A minibinder against a bacterial DUF3892 domain-containing protein

The starting design was a 94-residue minibinder that sat with one strand and one helix against a bacterial DUF3892 domain-containing protein. All structures and binding outcomes described here were computed, and none was measured in an experiment.

Target sequence: MSEHQVLCINKSNRQSAHERITHIGGKNPDGASWKLTQQDAISGIESGKWKFYVNAGGHSVWVIVAVSASGNKYLKTQNDGEQPNNLLSLPECA

Starting binder sequence: DIEYEFPEDDNTLRLDFRGNTITVFYRDNNRRASFIITRDGEDFSVQPRRGVTSDVARAFALFLLRNFGGRRLSERDLRRLHRFFSREYRRALQ

Predicted complex (target, then binder):
């Protein structure tokens, strides 16, 4: 299992939580960029292959798989309370 | 905080409701499973703790929240929940 920092996302024009994010991305230690579809990132998390985090305000926050009321999976940051989804604050991936 | 428990022979299902979380414990003879369901508005996430896959935990969470969310659980409700979890849990062991 490897841990990766998410530095960027790609967004859709859709408002639903499960469709809002289309990709997550970041950089490897050697400087190479990576980008994954939300579905592939979810699969990696659920299989134990990957763990993702976001740096927010000097702290690391884990990315988790949430389930919408309609039963659709999506990525969000793990909140301790009513904190916003830190993924949505990230810049767009190139 | 509300606790429910359904003992049946060597099978026990326990649900501990605390704020936005539901902690699920299950015992089937020598096997034990536990996981946490965290509610976020109409959405949820699951955190497997012991002896259970994310898929089984999510299936149970979805069943619980769709059919019984927002109301107290009767003995009949607990029997339905126990039966559902037992079926999904055993299927996943194959």
């Amino acid at each position: 299992m490897s841990e990766h920092q998410v530095l960027c996302i790609n967004k859709s024009n859709r408002q639903s939580a499960h469709e809002r994010i289309t990709h997550i991305g970041g950089k490897n230690p050697d400087g190479a960029s990576w980008k994954l579809t939300q579905q592939d990132a979810i699969s990696g998390i659920e299989s134990g292959k990957w763990k993702f985090y976001v740096n927010a305000g000097g702290h690391s926050v884990w990315v988790i798989v949430a389930v919408s009321a309609s039963g659709n999976k999506y990525l969000k940051t793990q909140n301790d309370g009513e904190q916003p989804n830190n993924l949505l604050s990230l810049p767009e991936c190139a | 905080d509300i606790e429910y428990e359904f003992p049946e022979d060597d099978n026990t299902l326990r649900l501990d409701f605390r704020g936005n979380t539901i902690t699920v414990f299950y015992r089937d003879n020598n096997r034990r499973a536990s996981f946490i369901i965290t509610r976020d508005g109409e959405d949820f996430s699951v955190q497997p703790r012991r002896g259970v896959t994310s898929d089984v935990a999510r299936a149970f969470a979805l069943f619980l929240l769709r059919n019984f969310g927002g109301r107290r659980l009767s003995e009949r409700d607990l029997r339905r929940l126990h039966r559902f979890f037992s079926r999904e849990y055993r299927r996943a062991l194959q």

In the binder's fifth strand, Phe44 lay against target Val67 and shared a backbone hydrogen bond with it. Binder Asp43 nestled among target Val67, Ser68 and Tyr74, hydrogen bonding to Tyr74 and the Ala69 backbone. Binder Ser45 rested on target Ala66, and binder Asp40, in the fourth strand, formed a salt bridge with target Lys76. From the binder's first helix, Arg58 bridged to target Glu46 while lying against Val67 and the like-charged Lys73. Further along, binder Arg66 hydrogen bonded to the backbone of target Ser70, while binder Asp55 sat near the like charge of target Glu46.

Variant 1. Mutating binder threonine 21 to isoleucine and tyrosine 26 to arginine was disfavored by the calculation relative to the parent, meaning the best design so far. Neither third-strand residue had steadily touched the target, and the variant could not be placed reliably, so contacts did not explain the result.

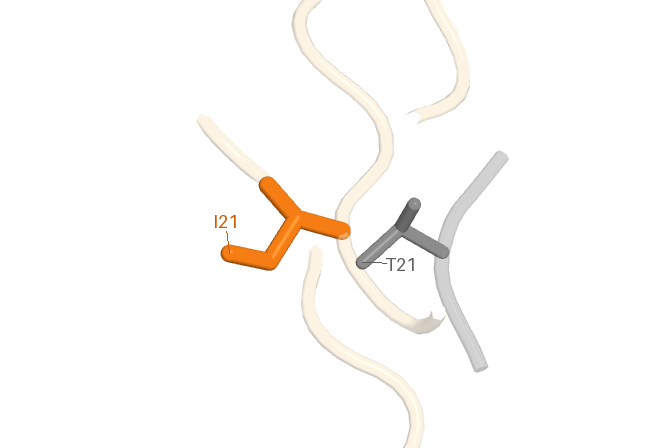
Threonine 21 to isoleucine, with the old side chain gray and the new one orange; target residues, blue in close-ups, are too distant to appear here. The close-ups each come from a single predicted structure, whose polar contacts are dashed; the description keeps to bonds found in a majority of the models.

Variant 2. Glutamate 42 to aspartate with aspartate 43 to asparagine was inferior by the score. Binder Glu42, in a loop, had only grazed target Ser68 and Ala69, whereas binder Asp43 was closely engaged. Asparagine replaces a charged hydrogen-bond acceptor with a neutral amide, which may have suited that niche less well, but no dependable pose emerged to check this.

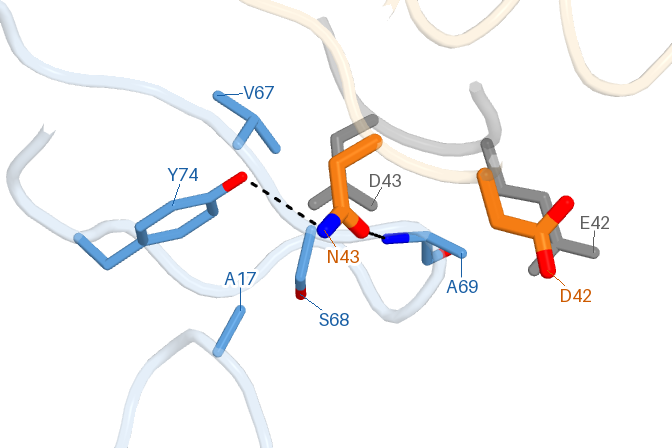
Aspartate 43 to asparagine and glutamate 42 to aspartate, beside target Ser68, Ala69 and Tyr74.

Variant 3. The calculation disfavored aspartate 43 to glutamate combined with leucine 62 to valine. Binder Leu62, in the first helix, had no steady target contact, and the variant's placement was uncertain. Glutamate's extra methylene could have carried the carboxylate past its partners, target Ala69 and Tyr74.

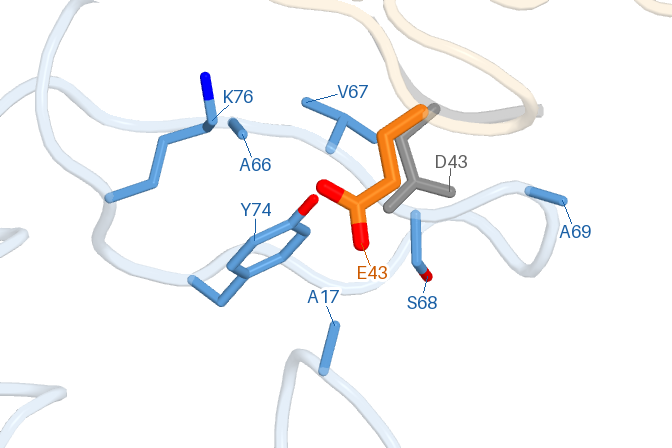
Aspartate 43 to glutamate, laid onto the parent's pose near target Val67, Ala69 and Tyr74.

Variant 4. Aspartate 40 to serine, phenylalanine 44 to glutamate and arginine 58 to valine were together inferior by the score. No convincing complex was modelled. The mutations removed the binder's salt-bridge partners for target Lys76 and Glu46 and put an acid at a position facing hydrophobic target Val67, any of which might have mattered.

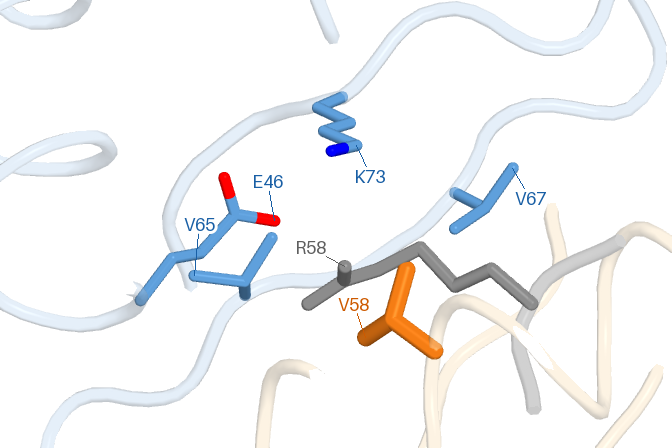
Arginine 58 to valine, with target Glu46, Val67 and Lys73.

Variant 5. Pairing aspartate 43 to asparagine with leucine 62 to phenylalanine was disfavored by the calculation. The binding geometry was again unresolved. Asn43 had now lost with two different companions, suggesting, without isolating the effect, that target Tyr74 and the Ala69 backbone preferred a carboxylate.

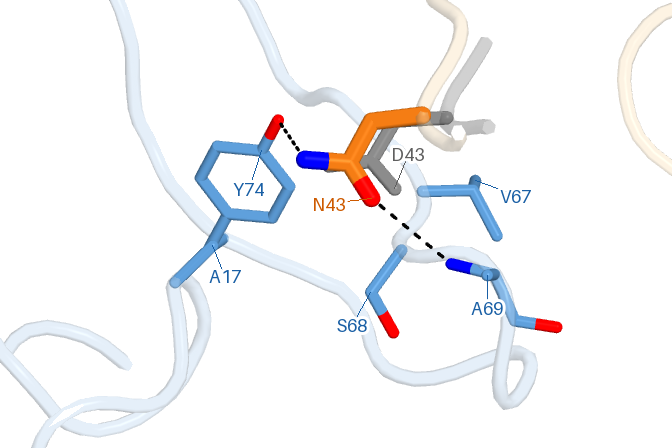
Aspartate 43 to asparagine, among target Val67, Ser68, Ala69 and Tyr74.

Variant 6. With serine 45 to threonine, arginine 58 to tyrosine and histidine 82 to leucine, the design was inferior by the score. Tyrosine could not replace the salt bridge to target Glu46, and threonine added a branch opposite target Ala66. Binder His82, in the second helix, had no lasting target contact. Without a trustworthy pose, the cause stayed open.

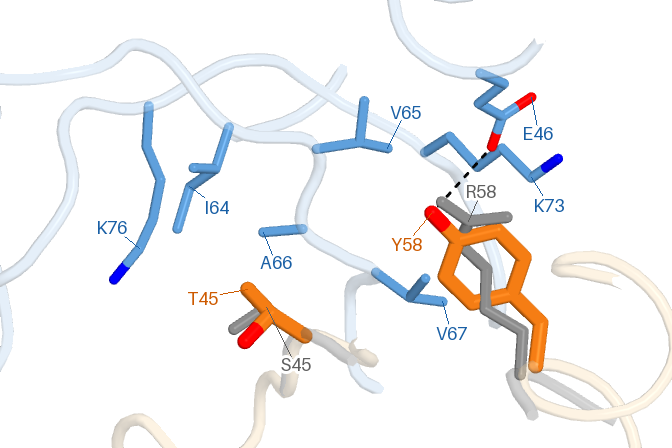
Arginine 58 to tyrosine and serine 45 to threonine, with target Glu46, Ala66 and Lys73.

Variant 7. Serine 45 to isoleucine plus leucine 62 to serine was disfavored by the calculation. Isoleucine may have been too bulky where serine had met target Ala66, or serine may have destabilized the binder's first helix. The model gave no firm placement to distinguish these ideas.

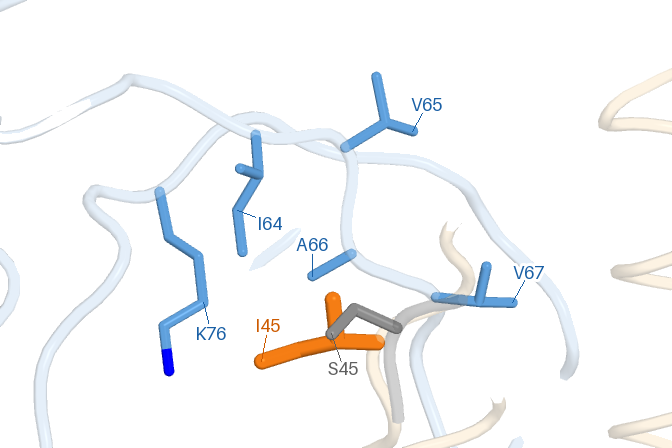
Serine 45 to isoleucine, near target Ile64, Val65 and Ala66.

Variant 8. Arginine 58 to threonine, leucine 62 to arginine and glutamate 75 to arginine were jointly favored by the calculation, and all three passed into the new parent. Binder Thr58 only brushed target Val67 and Lys73, giving up the bridge to Glu46 but also removing a positive charge beside Lys73. Binder Arg62 gained a hydrogen bond to the backbone of target Ser70, while position 75 stayed off the interface. Relieved repulsion or the new bond could have contributed.

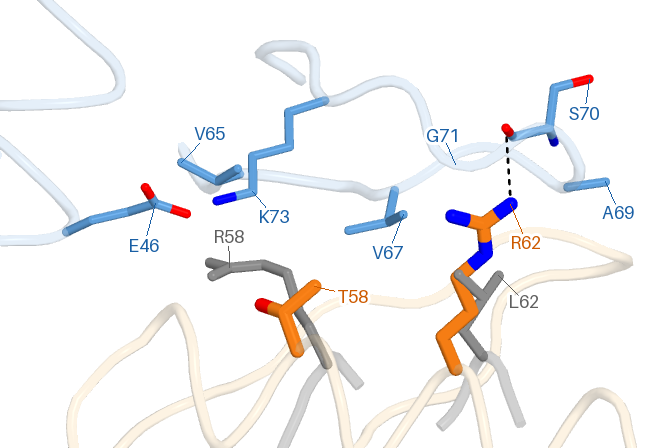
Arginine 58 to threonine and leucine 62 to arginine, with target Glu46, Val67, Ser70 and Lys73.

Variant 9. Changing arginine 62 to leucine and tyrosine 89 to phenylalanine proved superior by the score, and both mutations were kept. Binder position 62 traded its hydrogen bond for contact with target Gly71, whose lack of a side chain lets a nonpolar group approach closely. Binder Thr58 settled against target Val67, and binder Arg66 gained hydrogen bonds to the backbone of target Ala69 and Ser70. Position 89 made no steady contact in either form. The helix seemed better seated, and Arg62 was evidently dispensable.

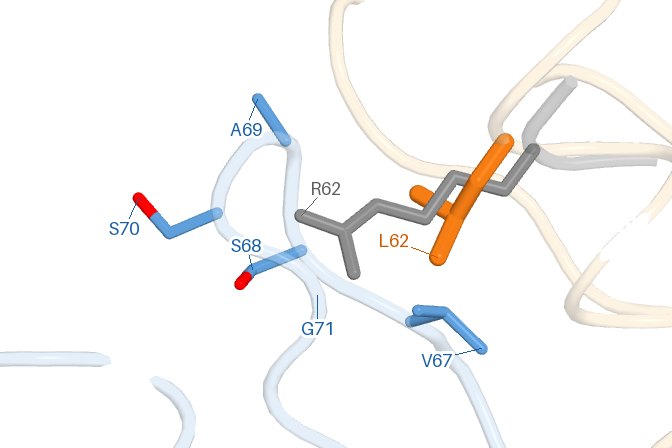
Arginine 62 to leucine, beside target Ala69, Ser70 and Gly71.

Variant 10. The calculation favored threonine 12 to tyrosine, phenylalanine 25 to valine and serine 54 to alanine, and this combination became the parent. Only position 54 steadily touched the target, resting against Glu46 before and after. Alanine suits a helix better than serine, and the two strand mutations might have adjusted the binder's fold, but the contacts themselves offered no explanation.

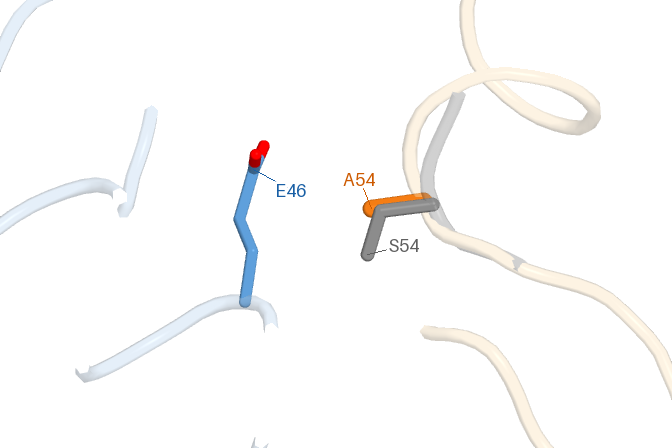
Serine 54 to alanine, next to target Glu46.

Variant 11. Phenylalanine 44 to arginine, aspartate 55 to histidine and leucine 62 to isoleucine gave a design far inferior by the score. Binder Arg44 kept the backbone bond to target Val67 but lost the packing. Binder His55 touched target Glu46 and bonded to its backbone, forfeiting the salt bridge that the parent's Asp55 made with target Lys73. The pose shifted, bringing binder Ile62 onto target Val67, binder Ser45 against target Ile64 and Ala66, and binder Val46 into backbone pairing with target Val65. These gains apparently could not offset the losses, which included binder Thr58's packing and binder Arg66's hydrogen bonds.

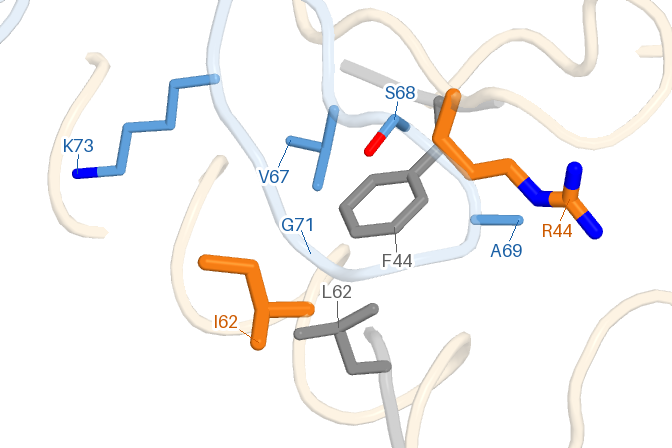
Phenylalanine 44 to arginine and leucine 62 to isoleucine, with target Val67, Gly71 and Lys73.

Variant 12. Phenylalanine 44 to serine, serine 45 to arginine and arginine 66 to glutamine were strongly disfavored by the calculation. No reliable arrangement was found. Plausible costs were the missing ring at target Val67, a shorter reach toward the target's Ala69 and Ser70 loop, and a bulky charge where binder Ser45 had skimmed target Ile64, Val65 and Ala66.

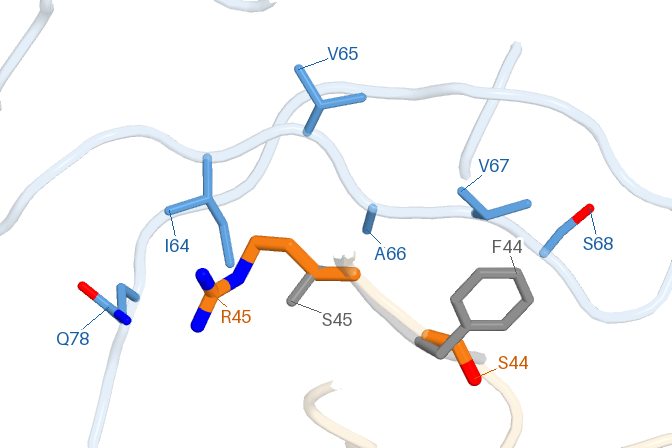
Phenylalanine 44 to serine and serine 45 to arginine, laid onto the parent's pose by target Ile64 through Val67.

Variant 13. Combining aspartate 40 to lysine, phenylalanine 44 to tyrosine and leucine 62 to phenylalanine was markedly inferior by the score. Lysine would be expected to repel target Lys76, and the larger side chains might have crowded target Val67 and Gly71. The pose was too uncertain to confirm either.

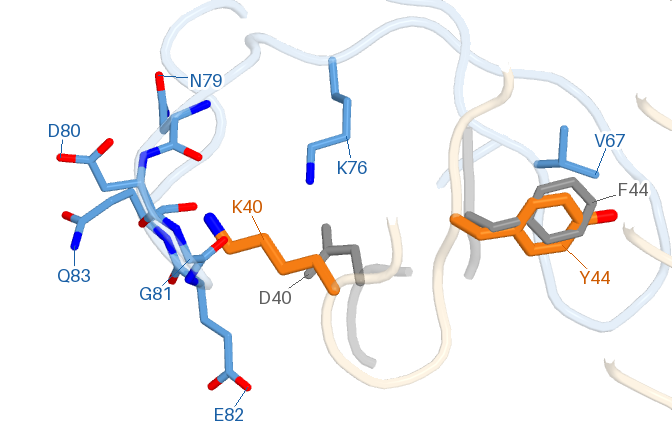
Phenylalanine 44 to tyrosine and aspartate 40 to lysine, overlaid on the parent's pose with target Val67 and Lys76.

Variant 14. Serine 45 to methionine, leucine 62 to glutamine and arginine 66 to threonine were heavily disfavored by the calculation. Binder Met45 lay across target Ile64 and Ala66, and binder Gln62 hydrogen bonded to the backbone of target Ala69. However, the contact with target Gly71 disappeared, and the short binder Thr66 no longer held the target's loop. The parent's grip on that loop was probably worth more than the added contacts.

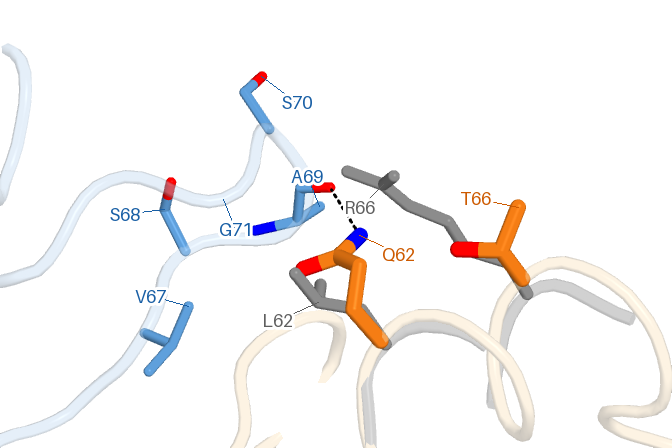
Leucine 62 to glutamine and arginine 66 to threonine, beside target Ala69, Ser70 and Gly71.

Variant 15. A design carrying aspartate 43 to tyrosine, phenylalanine 44 to valine and leucine 62 to methionine was far inferior by the score. Its position on the target was undetermined. Replacing the compact acid beside target Tyr74 with a ring, while shrinking the side chain at target Val67, may have unseated the binder's fifth strand.

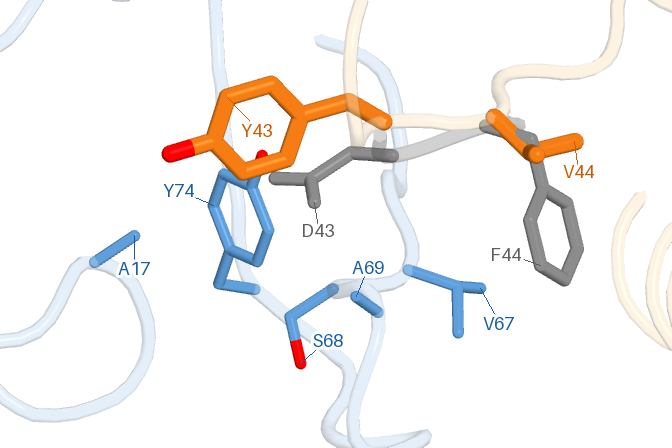
Aspartate 43 to tyrosine and phenylalanine 44 to valine, superposed on the parent's pose near target Val67, Ala69 and Tyr74.

Variant 16. Serine 45 to threonine, alanine 54 to serine and threonine 58 to tyrosine were sharply disfavored by the calculation. No well-defined complex resulted. Tyrosine might have been too large where threonine met target Val67, but, as in variant 6, it arrived together with binder Thr45, so their effects could not be separated.

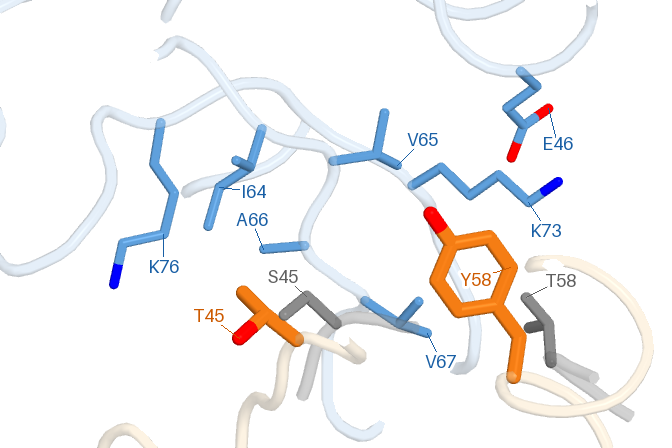
Threonine 58 to tyrosine and serine 45 to threonine, with target Glu46, Ala66, Val67 and Lys73.

The best design overall was variant 10, which was far superior to the start by the score and had a confidently predicted interface.

Final binder sequence: DIEYEFPEDDNYLRLDFRGNTITVVYRDNNRRASFIITRDGEDFSVQPRRGVTADVATAFALFLLRNFGGRRLSRRDLRRLHRFFSREFRRALQ

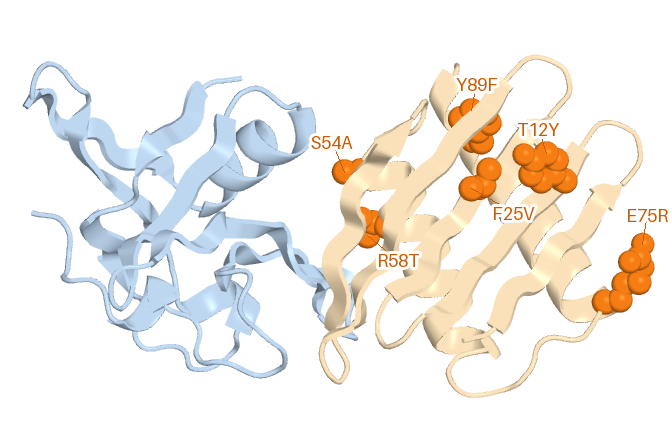
The whole final complex, with the target pale blue, the binder pale orange and side chains that differ from the start as orange spheres.

The predictions favored a binder that held the target's Val67 strand and the adjoining loop together. On the binder's sheet, this meant an acid at 40 for target Lys76, a short carboxylate at 43 for target Tyr74 and the Ala69 backbone, phenylalanine at 44 against target Val67, and a small serine at 45. On the binder's helix, it meant alanine at 54 by target Glu46, an acid at 55 for target Lys73, a compact neutral threonine at 58 on target Val67, leucine at 62 on target Gly71, and a long arginine at 66 reaching the loop backbone.

The predictions disfavored every variant that replaced binder Asp40, Asp43, Phe44, Ser45, Asp55 or Arg66, as well as those with an aromatic ring at 58 or 62. They also argued against gaining contacts along the target's strand at the expense of its loop. Because the mutations always came in groups, each single-position preference remained an inference.